Designing a minibinder for a Glomeraceae SAM domain-containing protein

Target, a SAM domain-containing protein from Glomeraceae: MSEIIHYDTEELISYLRVHDDLQQLIEEDFDIIRKERITGRSFLKLTEEKLRSYGMKGGPASDLADFVESLREKLGINSR

Starting binder: NQQQLLEEIQITLAIFRILLKPLRSLDRTIEERNKGKKEESEEDKIRRKIIRKKMKKIYDMMEELSALAAAL

Predicted complex (target, then binder):
Amino acid sequence: MSEIIHYDTEELISYLRVHDDLQQLIEEDFDIIRKERITGRSFLKLTEEKLRSYGMKGGPASDLADFVESLREKLGINSR
Amino acid sequence: NQQQLLEEIQITLAIFRILLKPLRSLDRTIEERNKGKKEESEEDKIRRKIIRKKMKKIYDMMEELSALAAAL
């Protein structure tokens, strides 16, 4: 069972903060995740479009969306 | 046997989840202490690096164990 789908918002942020692929993110990006109450489960449903709608800059939004897609592939989850 | 190995992996993952809790709490405490300051103290910079390095190692090991369990 994937660990991330059970994370609450702060657990999710702690995981993202230390991930090698996401070192370019800053605390303002994580504050958006906190404000929107994104959990591990809802994180897997994020798109770049949603992240931008929450006020995230395009670069971080694109990087997070790519990470989400890569994670979904590892977990065998396809939302189609 | 494979079933016993799978059970040991799940127990180890549970232990890692328990170990992450105090590390997250410490990281949060350091972050809160330095909120609004122009510069974080050198002692806190060192502590935060150590804590985050430990969390990263634990997350990496959990990912490897999860992959191993999925292959069984």

All structures, and all verdicts on whether binding rises, falls or holds, are computed rather than measured.

What does R24E+M55D, one replacement in each binder helix, do to the starting design?

Prediction: The variant ranks far worse and is dropped. Binder R24 had formed a salt bridge with target E11 and touched S14, while binder M55 rested on target V18. The variant cannot be placed reliably, but an acid facing another acid and a charge against valine are both plausible liabilities.

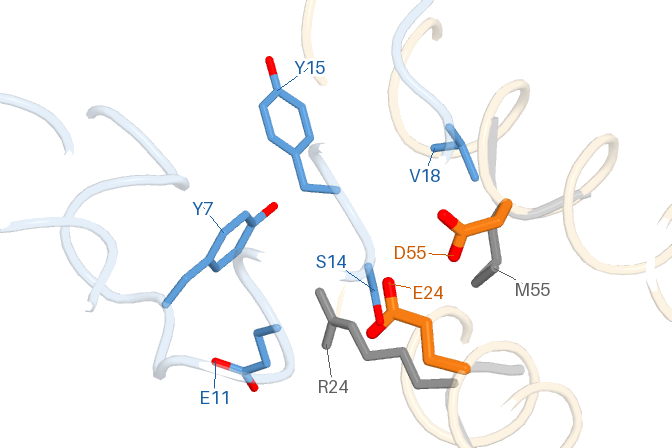
R24E+M55D laid onto the earlier pose near target E11, S14 and V18, with old side chains gray, new ones orange and target residues blue. Each close-up shows one of several predicted models, with close polar atoms joined by dashes; the text goes by what most predictions agree on, which may be fewer bonds.

How does L13F+R28K, in the first helix, fare?

Prediction: Predicted binding is weaker, so the parent sequence, the best design so far, stays. Binder F13 lies against target E3, which leucine only grazed, but K28 loses arginine's salt bridge to target E10. That loss may outweigh the added packing, though the two replacements are not tested separately.

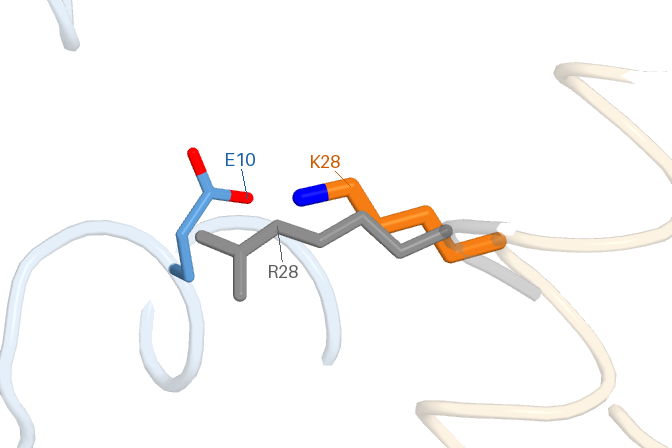
R28K beside target E10.

What happens with K35R, in the binder's loop?

Prediction: It ranks about the same and is not kept. Lysine had no lasting partner, whereas arginine pairs with target D31. It also approaches the positive target R34, so attraction and repulsion may cancel.

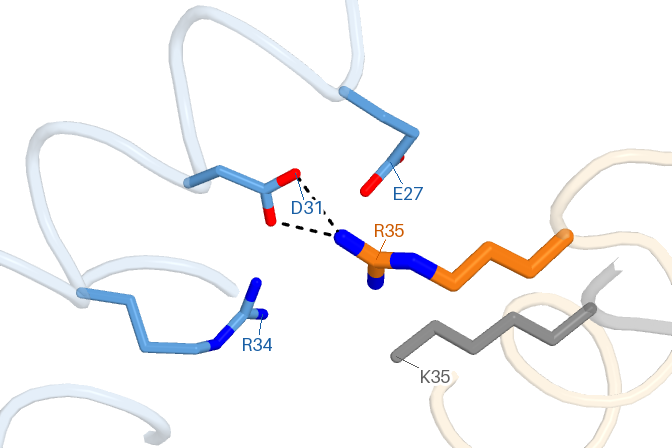
K35R with target E27, D31 and R34.

What is the effect of M62R, in the second helix?

Prediction: It is predicted to diminish binding and is set aside. Binder M62 had packed against target E3. Arginine might seem a natural partner for that acid, but the variant has no dependable pose, so contacts cannot explain the result.

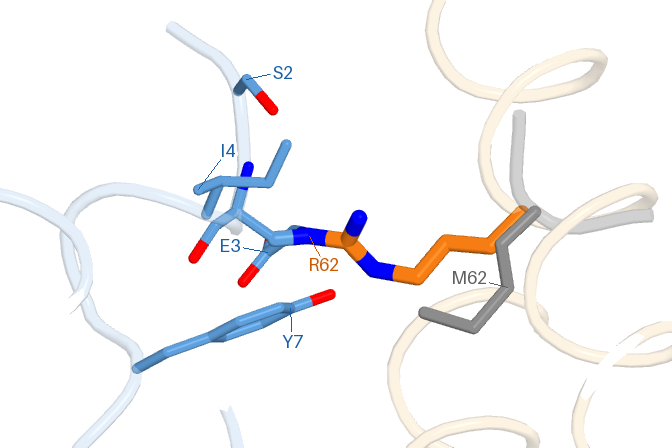
M62R near target S2, E3, I4 and Y7.

How does N1S+Y59F compare with the parent sequence?

Prediction: It ranks better and becomes the parent sequence. Binder position 1 makes no stable contact either way. In the second helix, F59 lies against target Y7, S14, Y15 and V18 as tyrosine did, and this largely nonpolar patch may prefer a ring without a hydroxyl, although neither replacement is isolated. Elsewhere, binder R17 trades its salt bridge with target E3 for a hydrogen bond to the target H6 backbone, and binder R24 lets go of target E11.

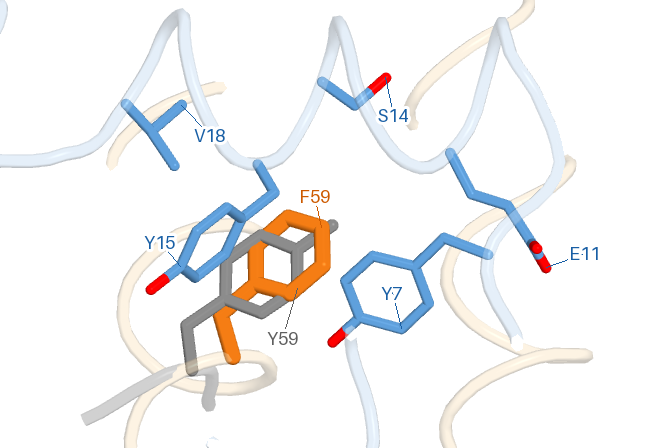
Y59F among target Y7, S14, Y15 and V18.

What comes of E31V+K35R?

Prediction: Predicted binding is stronger, and both replacements are carried forward. Binder E31, in the first helix, had pressed a negative charge against target E27, and valine keeps the packing without the repulsion. Binder R35 again bridges to target D31 near R34. Since K35R alone was neutral in the starting design, removing the acid probably matters more.

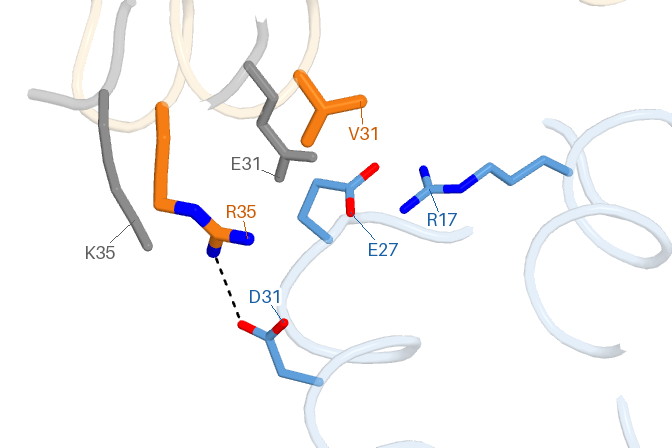
E31V+K35R with target R17, E27 and D31.

Where does R52D+S66I, in the second helix, rank?

Prediction: It is inferior by the score and is discarded. Binder D52 still touches target V18 but loses arginine's packing on target R17, along with the like-charge contact there. Binder I66 stays against target E3 but lacks the hydroxyl that bonded serine to the target M1 backbone. These losses may cost more than the charge relief returns.

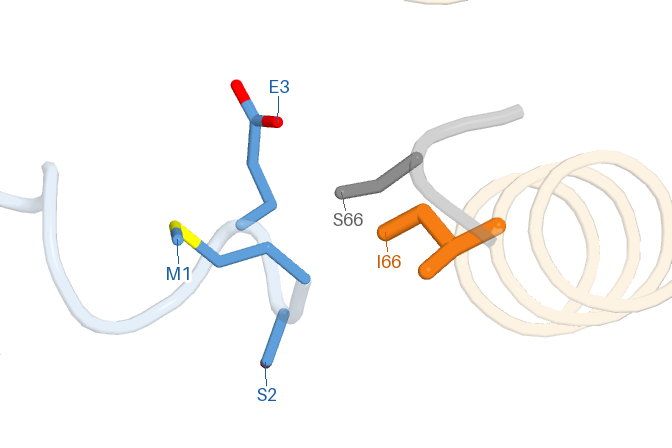
S66I beside target M1, S2 and E3.

How does the first helix respond to L13G+R17P?

Prediction: Predicted binding is far weaker, and the parent sequence stands. Binder L13 had packed on target E3, while binder R17 bonded to the target H6 backbone and paired with target E11. Glycine and proline merely brush target M1 and S2, respectively. Both also tend to destabilize helices, which may compound the lost contacts.

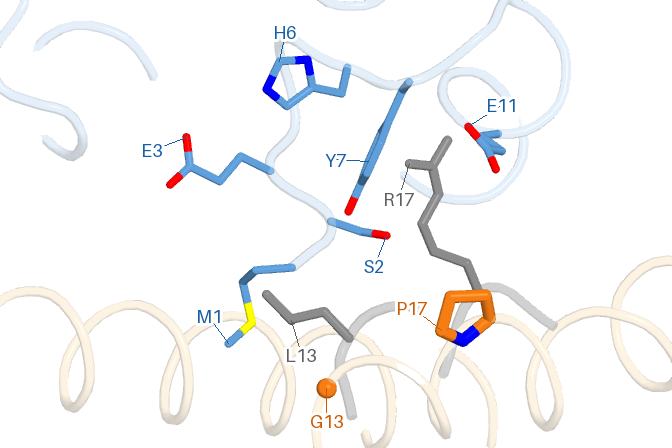
L13G+R17P near target M1, S2, E3, H6 and E11.

What about R17W+F59R?

Prediction: This variant ranks far worse and is not adopted. No trustworthy pose emerges, so any reason rests on the old contacts. Tryptophan cannot reproduce binder R17's salt bridge to target E11, and arginine at 59 would put a charge where a ring fitted against target Y7, Y15 and V18.

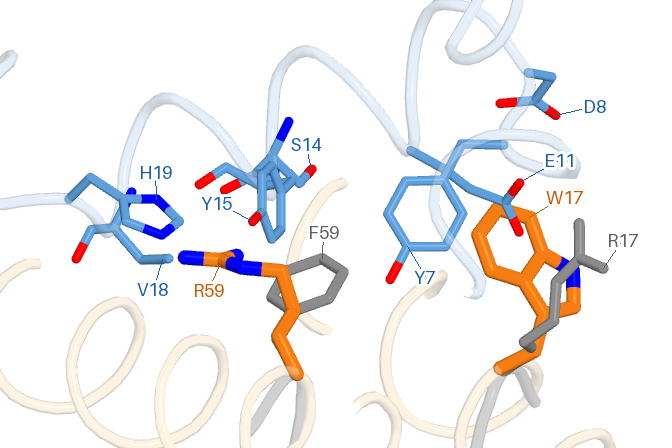
R17W+F59R laid onto the earlier pose near target Y7, E11, Y15 and V18.

Does A70Y, near the end of the second helix, alter the ranking?

Prediction: The ranking is essentially unchanged, and alanine stays. Binder A70 only skims target M1, and tyrosine finds no steady partner, suggesting that this position lies beyond the useful interface.

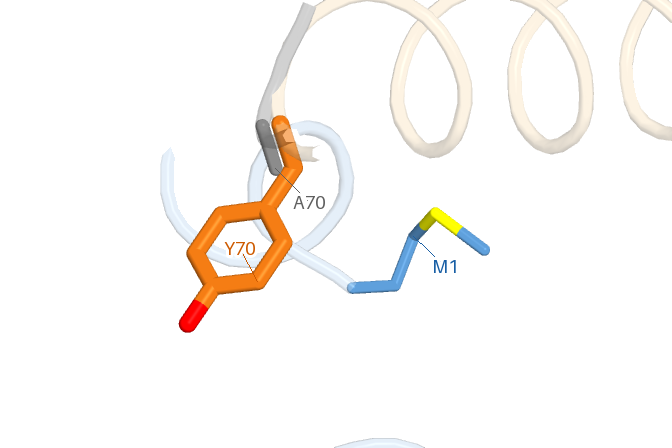
A70Y near target M1.

What does L13K do in the first helix?

Prediction: Predicted binding holds level, so leucine remains. Lysine keeps the packing on target E3 and adds a salt bridge to it, while binder S66 shifts its hydrogen bond from target M1 to E3. The new charge pair may only repay the cost of shedding water.

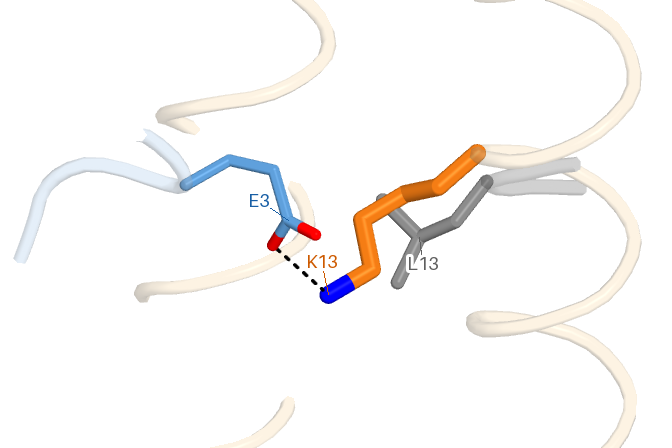
L13K beside target E3.

How does V31I+E63Q fare?

Prediction: It ranks worse, and neither replacement is kept. Binder I31 reaches target R17 as well as E27. In the second helix, Q63 loses glutamate's hydrogen bond to target S2 and scarcely meets target L75. A looser hold on the target's N-terminus is a possible cause, though the bulkier isoleucine may contribute.

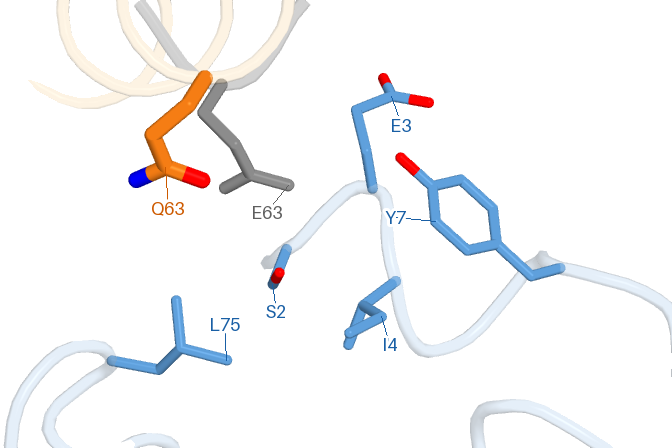
E63Q with target S2, E3, I4 and L75.

What follows from R35K+S66M?

Prediction: The pair is predicted to diminish binding greatly and is dropped. Binder K35 loses the salt bridge to target D31. Binder M66 lies against target S2 and E3 but gives up serine's bond to the target M1 backbone, and binder E63 loses its bond to target S2. Given the earlier tie between lysine and arginine at 35, the disruption around 66 may be the larger cost.

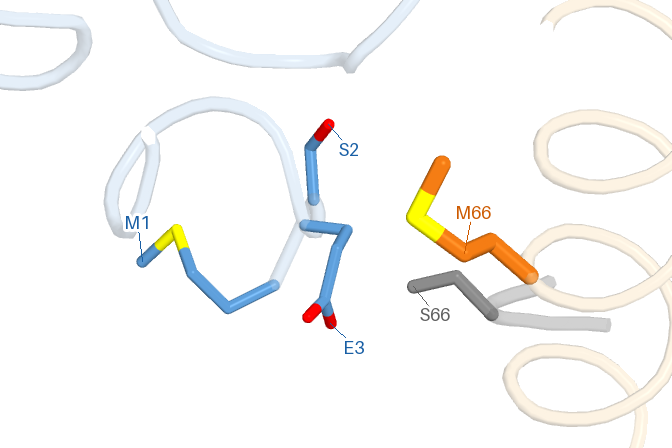
S66M beside target M1, S2 and E3.

What does M62R do in the present parent sequence?

Prediction: This time it is predicted to boost binding, and it is carried forward. Methionine had packed on target E3 and Y7. Arginine keeps the Y7 contact and forms salt bridges with target E3 and E11, suiting this acidic patch. The same replacement ranked worse before N1S, Y59F, E31V and K35R were present, so its value appears to depend on the surrounding interface.

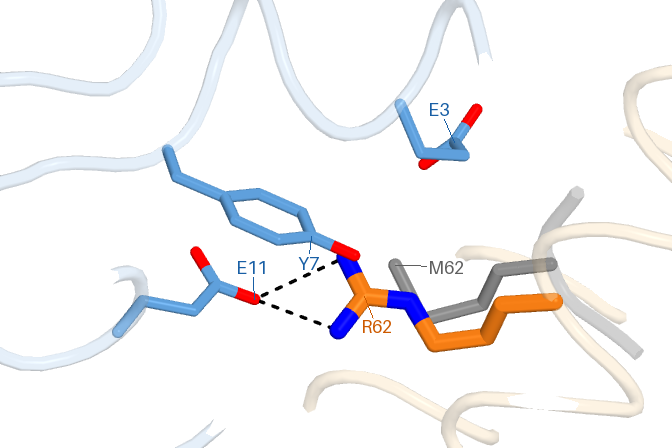
M62R with target E3, Y7 and E11.

How does V31E+R35K compare?

Prediction: It is far inferior by the score, so V31 and R35 stay. Undoing the earlier pair returns an acid beside target E27 and removes the salt bridge to target D31. Bridges from binder D27 to target R17 and from binder R52 to target E27 also vanish, suggesting that the disturbance spreads to neighboring contacts.

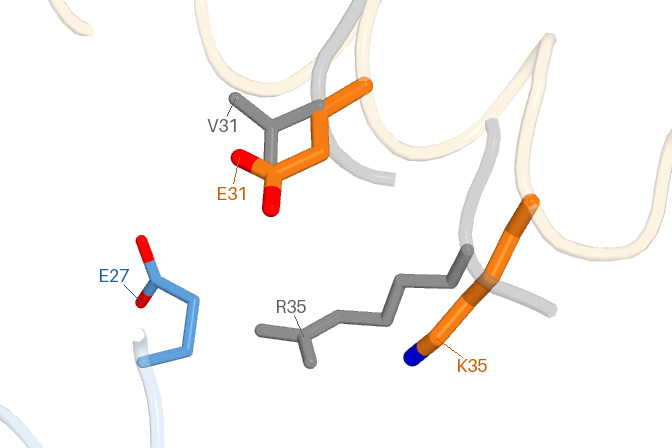
V31E+R35K near target E27, with the old binder laid onto the new pose.

What is the effect of R24K+R28N, in the first helix?

Prediction: The variant is superior by the score and becomes the parent sequence. Binder R24 had only packed against target E11 and S14, whereas lysine forms a salt bridge with E11 and still touches S14. Binder R28 hardly reached target E10, while N28 hydrogen-bonds to target R17, a positive residue likely better served by a neutral amide. Either replacement or both may account for the gain.

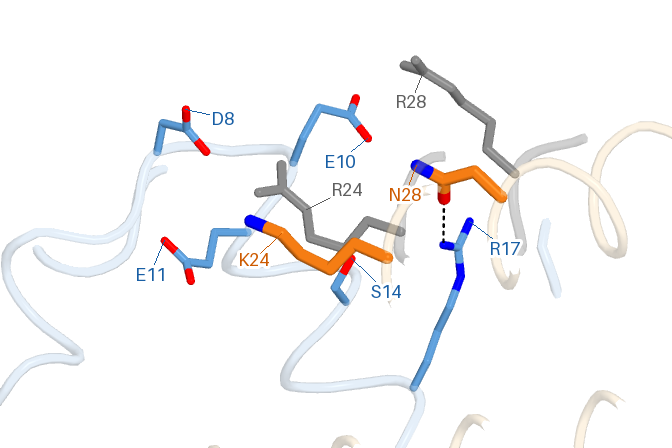
R24K+R28N with target E10, E11, S14 and R17.

The best design overall carries N1S+R24K+R28N+E31V+K35R+Y59F+M62R, ranks far better than the start and has a confidently predicted interface. Its sequence is: SQQQLLEEIQITLAIFRILLKPLKSLDNTIVERNRGKKEESEEDKIRRKIIRKKMKKIFDMREELSALAAAL

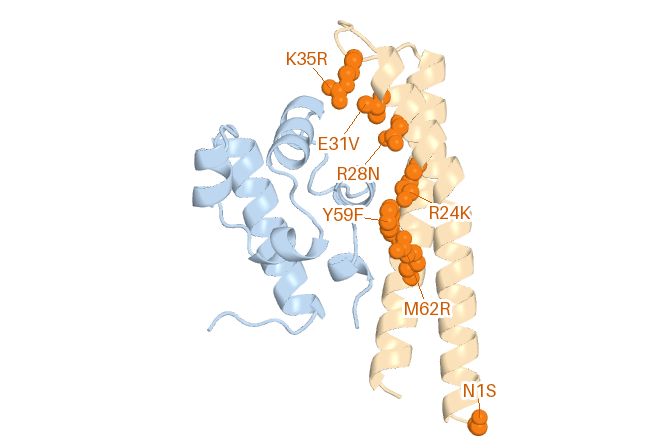
The whole final complex, with the target pale blue, the binder pale orange and side chains that differ from the start as orange spheres.

What does this target want from a binder?

The predictions favor a nonpolar center, with binder F59 against target Y7, Y15 and V18 and binder M55 also on V18. Around it they favor complementary charges: binder R17, K24 and R62 toward target E3 and E11, though R62 helps only in the later background. Target R17 is met by binder D27 and N28, and target E27 by a small, uncharged valine at binder position 31. Binder R35 reaches target D31 but shows no gain alone. Hydrogen-bonding side chains, binder E63 and S66, hold the target's N-terminus.

Judging mostly from paired replacements, the predictions disfavor acids at binder positions 24, 31 and 55, a charge at 59, helix breakers at 13 and 17, and larger nonpolar residues at 66. An added salt bridge does not by itself ensure stronger predicted binding.